# Fitting an antibody to the loops of a bacterial protein

A surface made mostly of loops, where acidic side chains lie among prolines and aromatic rings, asks a binder to match polar and nonpolar groups in close succession. The target here, annotated as a bacterial phosphoribosylaminoimidazole carboxylase ATPase subunit, presents such a surface to an antibody Fv. Every structure and binding outcome below comes from prediction rather than measurement.

Target sequence: MADITVKNLFDGIPESLAEEKIDGLLETSAFRVERIVSRGQASPPGYWYDQEEQEWVLLLSGSAGLKFFGQDALTILKPGDSLLIPAHARHRVEWTDPAQDTVWLAFFFSG

Starting Fv: VH: QLQLQESGPGLVKPSETLTLTCTVSGGSISSSDVEWVWIRQPPGKGLEWIGHIYNLEHTEYNPSLKSRVTVSVDTSKNQFSLKLNSVAATDTALYYCARIDHEKTGQAFDIWGQGTLVTVSS VL: QSALTQPASVSGSPGQSITISCTGTSSLIRRGDNPSWYQQHPGKAPELMIYKVSERPSGVSDRFSGSKSGNTASLTISGLQAEDEADYYCSSQDRNLGEVFGGGTKLTVL

In silico complex, binder last:
């Protein structure tokens, strides 16, 4: 029997965060779940996500601006916001709040 | 059709600055959503990304080289350039320019120059 | 060491199939539409063989195919021919490291 433990998504965030911290939380054959912690990191110039998987993302704290290719306006996320990023929808992170942790919960799946 | 050609000195003395130029022909360096890239390969070794410029404005560099590297573009000559300061023997390599066209291949290097050998020797 | 690991060498006989692996992190391999694969003959520039995991550019033989499972991508060459003898590199992008190449694999056709 597997142990049942409670985990908090706001725990285990380093005081110094030079790079985004990405933690796998759950993985099955159907989907995977990641916690992502940002503090001012953004996609470097020329970097676009273009992924086979669909991604449902929820922002739990902080703030971020996403850029979708071909759209002029940024998609601004605040705590509690969620969205579905379709497969192959090219996007990038333009900015994350440099003054506080931005904690993301991301679900990746096919179909 | 679109072709890339590196040019510059084949021999550079230690502590000097290496400057290389890549000439774009059969197409425009001003194409949108394109990266113009520098890559090198020491003799008998693997490929190493040096840096790139995206959309003629945004540069990124290999962290191990970042303090010594500048990539720039001259649209009037349809060229982009690499400047590597304070070279040492370990900078001896074949230097390639390359293109990423995000619309065509995503993040893959779809066009490469022929490469130019640069030797750093005292 | 590269963040993308390839075997140093592989070999095969004409007509056989061989596979070259490229292993990295979730961000380099599993996530997104990476990697790409390049063939380099001695004295020549690299040439794009596979992009977006499994896509072939125009002019690349359908003997070359790509796939991935978990954090490992594979380049498969079927119907091996003498001219396939070359060095092969996988490549991906990392938010922090930028463009990353595997260490390369020398394919020998015996």
């Amino acid at each position: 029997m597997a142990d049942i433990t409670v985990k908090n998504l706001f725990d285990g965030i380093p005081e110094s965060l030079a790079e985004e911290k990405i933690d796998g939380l759950l993985e099955t054959s159907a989907f995977r779940v990641e916690r992502i912690v940002s503090r001012g990191q953004a996609s470097p110039p020329g970097y676009w996500y273009d992924q086979e998987e669909q991604e449902w993302v929820l922002l739990l704290s902080g703030s971020a601006g996403l850029k979708f290719f071909g759209q002029d306006a940024l998609t601004i996320l605040k705590p509690g916001d969620s969205l579905l990023i379709p497969a192959h929808a090219r996007h990038r992170v333009e900015w994350t709040d440099p003054a506080q942790d931005t904690v993301w919960l991301a679900f990746f799946f096919s179909g | 059709q679109l072709q890339l050609q590196e040019s510059g000195p084949g021999l550079v003395k230690p502590s000097e600055t290496l400057t290389l130029t890549c000439t774009v022909s059969g197409g425009s360096i001003s194409s949108s959503d394109v990266e113009w890239v520098w890559i090198r390969q020491p003799p008998g070794k693997g490929l190493e990304w040096i840096g790139h410029i995206y959309n003629l404005e945004h540069t990124e560099y290999n962290p191990s080289l970042k303090s010594r590297v500048t990539v720039s573009v001259d649209t009037s000559k349809n060229q982009f350039s690499l400047k590597l300061n304070s070279v040492a023997a370990t900078d001896t390599a074949l230097y390639y320019c390359a293109r990423i066209d995000h619309e065509k291949t995503g993040q893959a290097f779809d066009i490469w120059g022929q490469g130019t050998l640069v030797t750093v020797s005292s | 060491q590269s963040a993308l690991t390839q075997p140093a060498s592989v070999s095969g006989s004409p007509g056989q199939s061989i596979t070259i692996s490229c292993t990295g992190t979730s961000s380099l391999i599993r996530r997104g539409d990476n990697p790409s694969w390049y063939q380099q003959h001695p004295g020549k520039a690299p040439e794009l063989m596979i992009y977006k995991v499994s896509e072939r550019p125009s002019g690349v033989s359908d003997r070359f195919s790509g796939s991935k499972s978990g954090n490992t991508a594979s380049l498969t060459i079927s119907g091996l021919q003498a001219e396939d003898e070359a060095d092969y590199y996988c490549s991906s992008q990392d938010r922090n490291l930028g463009e990353v190449f595997g260490g390369g694999t020398k394919l020998t056709v015996l």

Residues are numbered sequentially along each chain, not by an antibody convention. Each variant is compared with its parent, the best design so far.

## The antibody's binding loops

The starting Fv has no reliable pose on the target, so its contacts are unknown. The first variant combines heavy-chain Q107E + light-chain R31Y, in CDR-H3 and CDR-L1. It is predicted to perform worse than the parent. Its placement is also uncertain, leaving no contacts to explain the result.

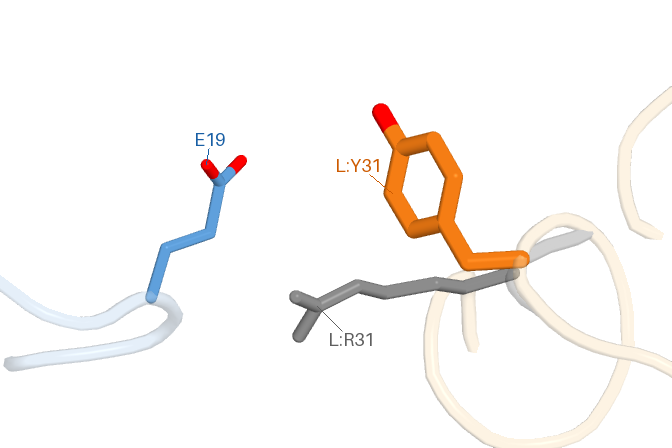
Light-chain R31Y and target Glu19, with the old binder laid onto the new pose (old side chain gray, new orange, target blue). Dashes in these pictures mark polar contacts in a single prediction; only those that persist from model to model count as bonds in the text.

Heavy-chain D33Q + H102Q puts amides in place of a CDR-H1 acid and a CDR-H3 ring. The modeled complex is destabilized. No dependable pose emerges, and the two effects cannot be separated.

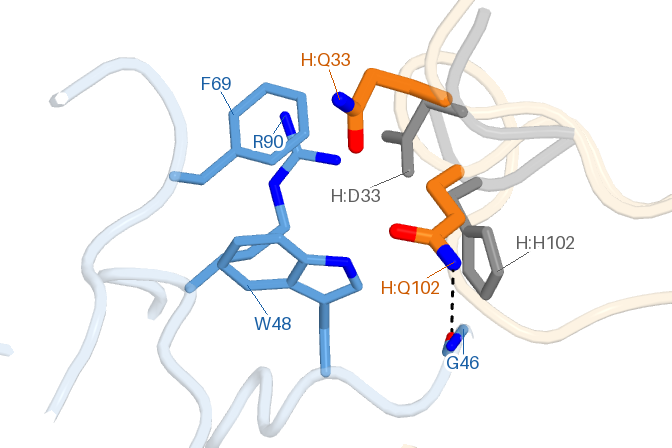
Heavy-chain D33Q + H102Q with target Gly46, Trp48, Phe69 and Arg90.

Heavy-chain H52W enlarges a ring in CDR-H2. The mutation reduces predicted affinity, and the binding geometry remains unresolved.

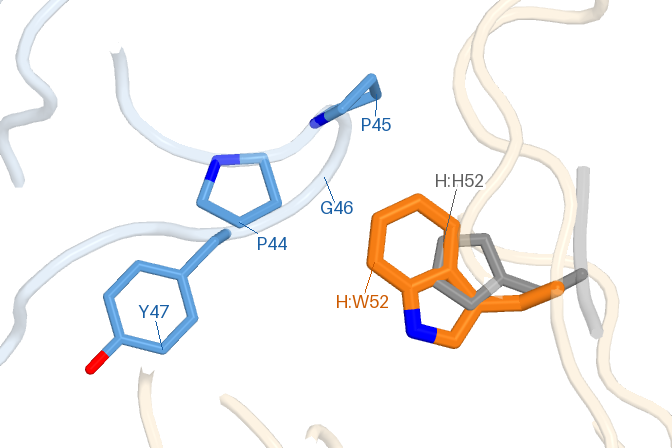
Heavy-chain H52W with target Pro44, Pro45, Gly46 and Tyr47.

Heavy-chain Y54I exchanges a CDR-H2 phenol for a branched hydrocarbon. The computed interface is likely worse than the parent's, with no trustworthy structure to show why.

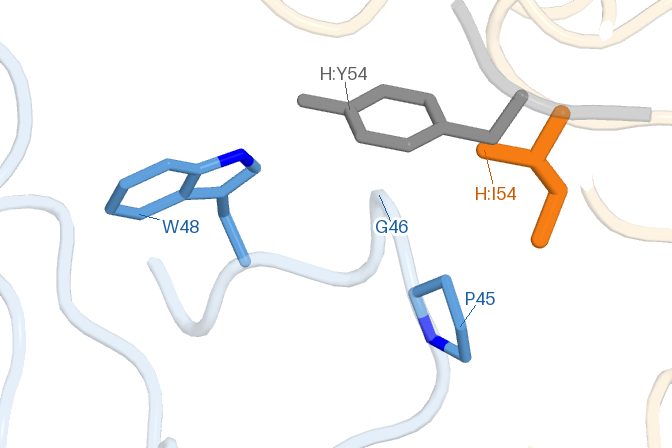
Heavy-chain Y54I with target Pro45, Gly46 and Trp48.

Heavy-chain H102K places a flexible cation in CDR-H3. This variant loses predicted affinity and cannot be placed reliably either. The starting Fv remains the parent.

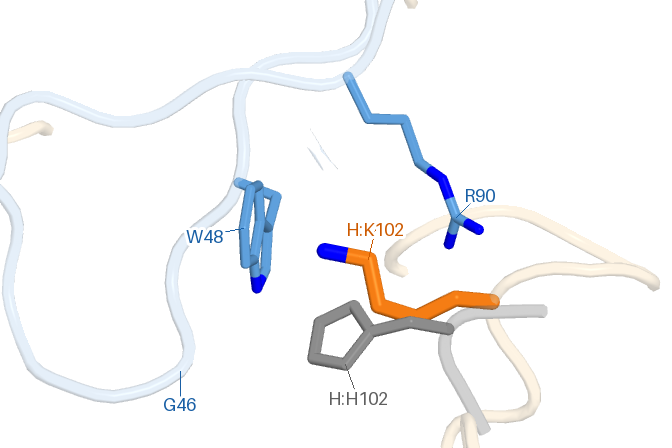
Heavy-chain H102K with target Gly46, Trp48 and Arg90.

Light-chain R95K keeps a positive charge in CDR-L3 but carries it on a smaller group. Its predicted binding far outperforms the parent's, and it becomes the new parent. A well-defined pose now appears, in which light-chain Lys95 forms a salt bridge with target Glu20, lies against Pro44 and Tyr47, and hydrogen-bonds to Tyr49. Lysine's compact ammonium probably fits among these target residues better than arginine's broad guanidinium.

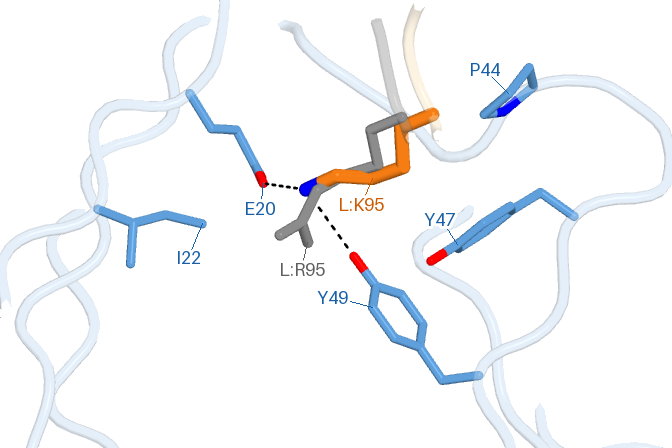
Light-chain R95K with target Glu20, Ile22, Pro44, Tyr47 and Tyr49.

## Around target Pro45, Trp48 and Arg32

Heavy-chain H102Q now returns alone. In the parent, the histidine rests against target Trp48 and Phe69, and its backbone hydrogen-bonds to Arg90. The variant is predicted to perform worse. Glutamine retains the Phe69 and backbone contacts and adds hydrogen bonds to target Arg90 and the Gly46 backbone, but loses Trp48. Packing between rings may be worth more here than extra hydrogen bonds, which must compete with water.

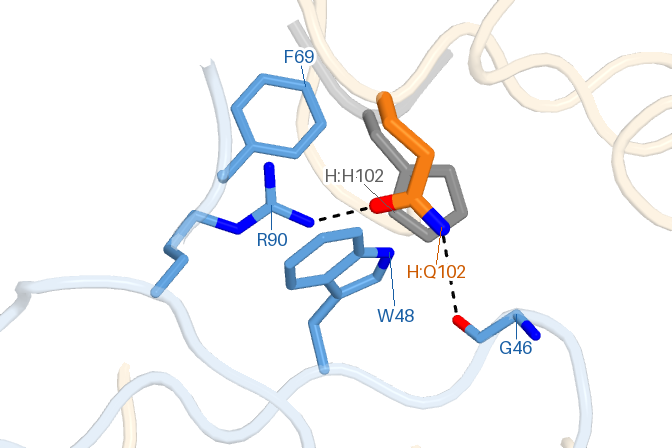
Heavy-chain H102Q with target Gly46, Trp48, Phe69 and Arg90.

Heavy-chain H52I + light-chain R30K alters two contacts. The histidine hydrogen-bonds to the backbone of target Pro45, while the CDR-L1 arginine forms a salt bridge with target Glu27 and lies near the like-charged Arg32. The modeled complex is greatly destabilized and loses its defined pose. This variant alone cannot show which mutation is responsible.

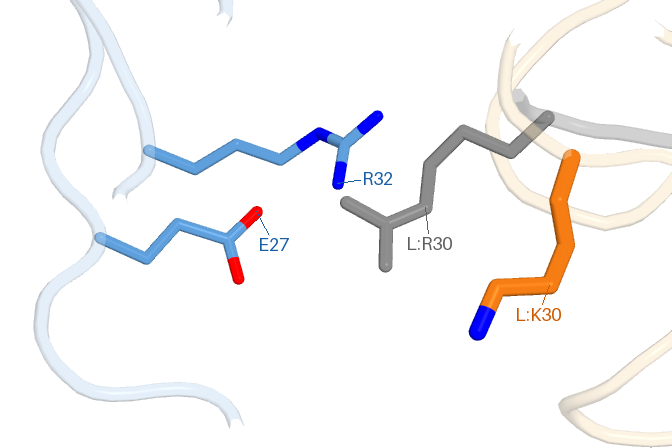
Light-chain R30K with target Glu27 and Arg32, the variant laid onto the parent's pose.

Heavy-chain H52I by itself replaces the same partner of target Pro45. It sharply reduces predicted affinity, again leaving no reliable pose. This mutation therefore suffices for a large loss, plausibly because isoleucine's side chain cannot hydrogen-bond to the target backbone.

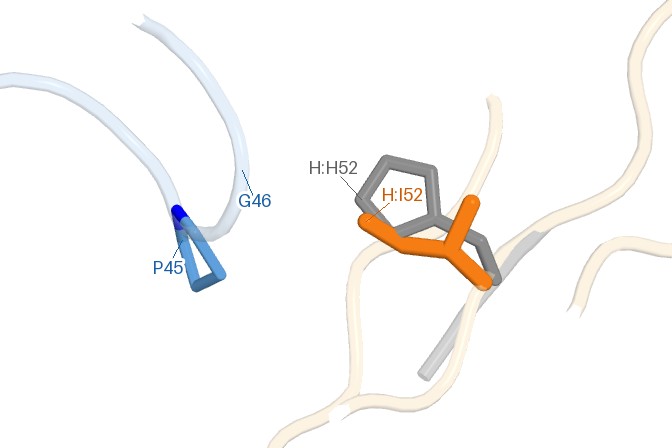
Heavy-chain H52I with target Pro45 and Gly46, the variant laid onto the parent's pose.

Heavy-chain H102D substitutes an acid for the ring beside target Trp48 and Phe69. The computed interface is likely far worse than the parent's, and the pose becomes uncertain. Glutamine, lysine and aspartate differ in charge yet all fall short, suggesting that the flat ring is what suits this aromatic patch.

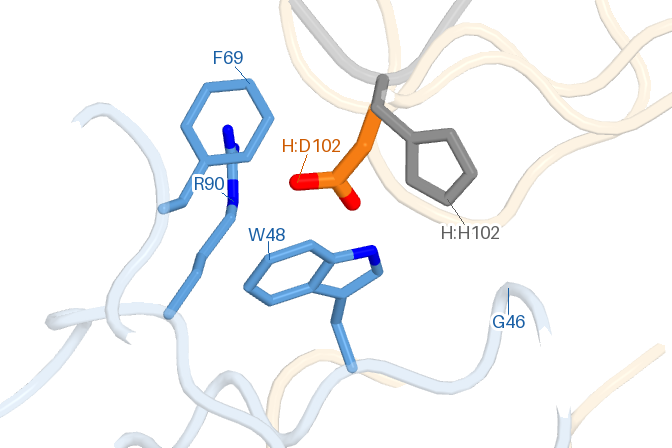
Heavy-chain H102D with target Gly46, Trp48, Phe69 and Arg90.

Light-chain R31N + N96P changes CDR-L1 and CDR-L3. The arginine forms a salt bridge with target Glu34 and leans on Arg32 despite their shared charge, while the original asparagine only grazes target Glu19. The variant loses much of its predicted affinity and has no settled pose. Either the missing salt bridge or proline's constraint on the backbone could contribute.

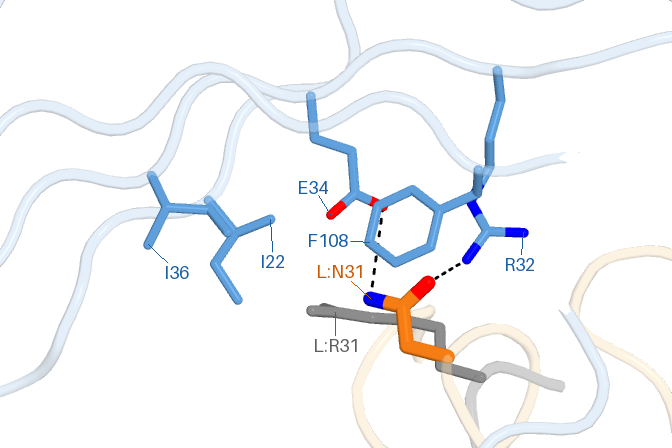
Light-chain R31N with target Ile22, Arg32, Glu34, Ile36 and Phe108.

## Target Phe69 and the proline pair

Heavy-chain D33T + T59F replaces an aspartate lying against target Phe69 and a CDR-H2 threonine that brushes target Pro45. Its predicted binding underperforms the parent's. The new residues make the same contacts as the old, so contacts do not explain the loss.

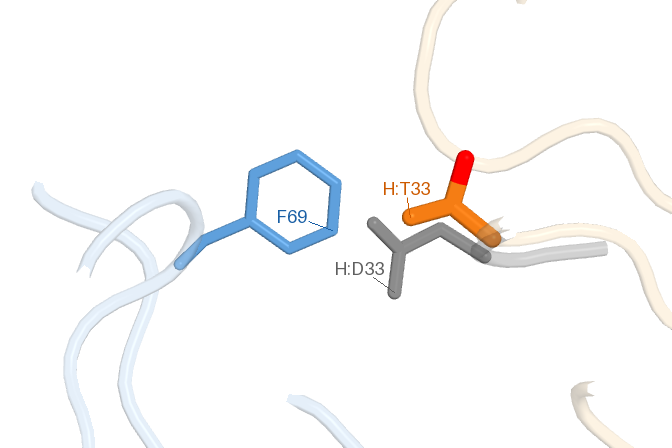
Heavy-chain D33T with target Phe69.

Heavy-chain H52T puts a small alcohol where histidine bonds to the backbone of target Pro45. The variant is predicted to perform far worse, and its placement is unreliable. Threonine can donate a hydrogen bond but may not reach. With tryptophan and isoleucine also disfavored, the position seems to need both histidine's size and its polarity.

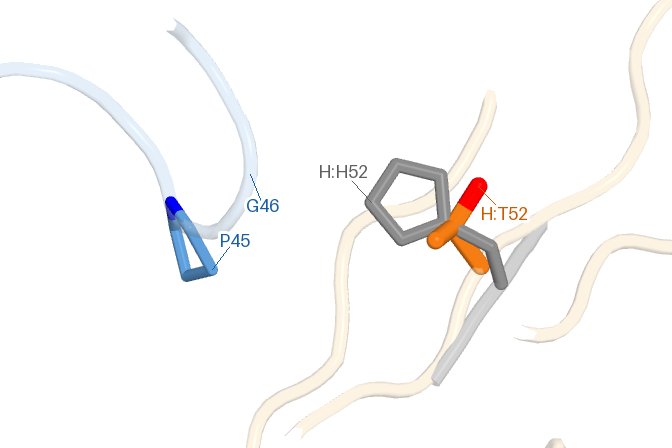
Heavy-chain H52T with target Pro45 and Gly46.

Light-chain K95H replaces the lysine that engages target Glu20, Pro44, Tyr47 and Tyr49. In the model, the complex is destabilized. Histidine keeps the Tyr47 and Tyr49 contacts, but loses Pro44 and offers Glu20 a hydrogen bond instead of a salt bridge. Elsewhere, light-chain Arg31 gains contact with target Phe108. Taken with arginine's result, this suggests that the position favors a full charge on a slender side chain.

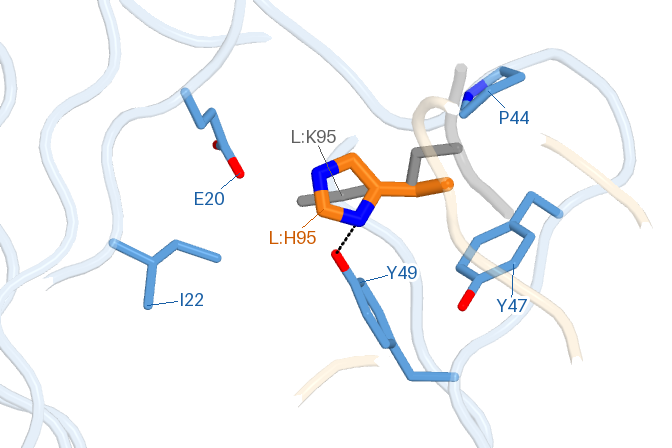
Light-chain K95H with target Glu20, Ile22, Pro44, Tyr47 and Tyr49.

Heavy-chain Y54E + E103W replaces a tyrosine that covers target Pro45 and Gly46 and hydrogen-bonds to Trp48, along with a CDR-H3 glutamate touching target Phe69. The pair greatly reduces predicted affinity and leaves no dependable pose. Lost tyrosine packing and crowding by tryptophan are both possible causes.

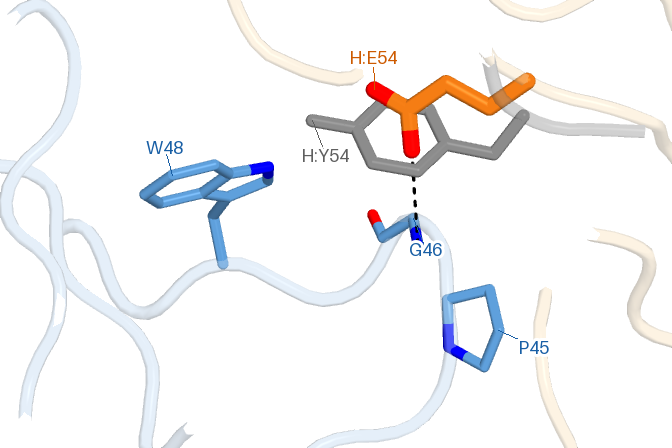
Heavy-chain Y54E with target Pro45, Gly46 and Trp48.

## From target Pro45 to Glu52

Light-chain D33N turns a CDR-L1 acid into an amide. The aspartate shares a backbone-to-backbone hydrogen bond with target Asp50, bonds to His88, and sits near the carboxylates of Asp50 and Glu52. The computed interface is likely far better than the parent's, and D33N is carried forward with R95K.

Asparagine keeps the backbone bond, adds another hydrogen bond to target Asp50, and nestles against Asp50 and His88. Light-chain Lys68, in the framework, also comes to touch target Glu52. The likely explanation is that an amide of nearly the same shape replaces charge repulsion with hydrogen bonding.

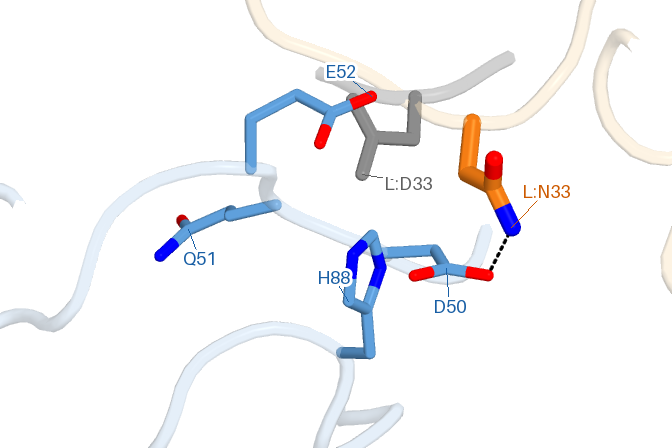
Light-chain D33N with target Asp50, Gln51, Glu52 and His88.

Heavy-chain H58S + light-chain R30K replaces a CDR-H2 histidine resting on target Pro45 and an arginine that, in this parent, just reaches target Glu52. The variant gains predicted affinity, and both mutations are kept. Serine and lysine preserve those contacts, while heavy-chain His102 gains packing against target Gly46. A small adjustment in fit may be responsible, but neither mutation can be credited alone.

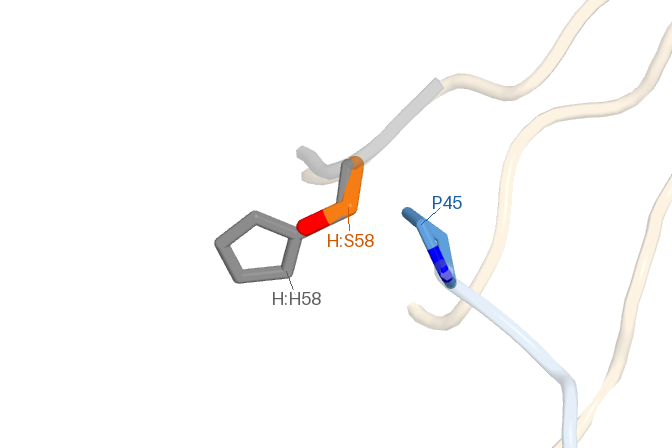
Heavy-chain H58S with target Pro45.

## The whole interface

The best design carries heavy-chain H58S and light-chain R30K + D33N + R95K. It has a confidently modeled interface and is predicted to bind far better than the starting Fv.

Final Fv: VH: QLQLQESGPGLVKPSETLTLTCTVSGGSISSSDVEWVWIRQPPGKGLEWIGHIYNLESTEYNPSLKSRVTVSVDTSKNQFSLKLNSVAATDTALYYCARIDHEKTGQAFDIWGQGTLVTVSS VL: QSALTQPASVSGSPGQSITISCTGTSSLIKRGNNPSWYQQHPGKAPELMIYKVSERPSGVSDRFSGSKSGNTASLTISGLQAEDEADYYCSSQDKNLGEVFGGGTKLTVL

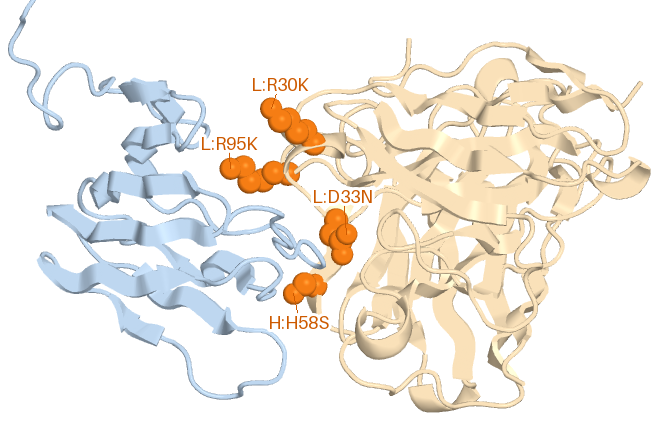
The final complex, with the target pale blue, the binder pale orange and side chains that differ from the start as orange spheres.

On the light chain, the predictions favor lysine at position 95, pairing with target Glu20 beside Pro44, Tyr47 and Tyr49, and a neutral amide at position 33, facing target Asp50. They disfavor arginine or histidine at the former and aspartate at the latter. Light-chain Lys68 adds a salt bridge to target Glu52 in the final model.

On the heavy chain, they favor histidine at position 52, bonding to the backbone of target Pro45, and at position 102, against target Gly46, Trp48 and Phe69. Support for heavy-chain Tyr54 and Ser58 and light-chain Lys30 and Arg31 is less direct, since it rests on paired mutations or uncertain poses. Overall, the predictions favor closely sized side chains, and caution against setting an acid beside the target's acidic loop or giving up a well-packed ring for extra hydrogen bonds.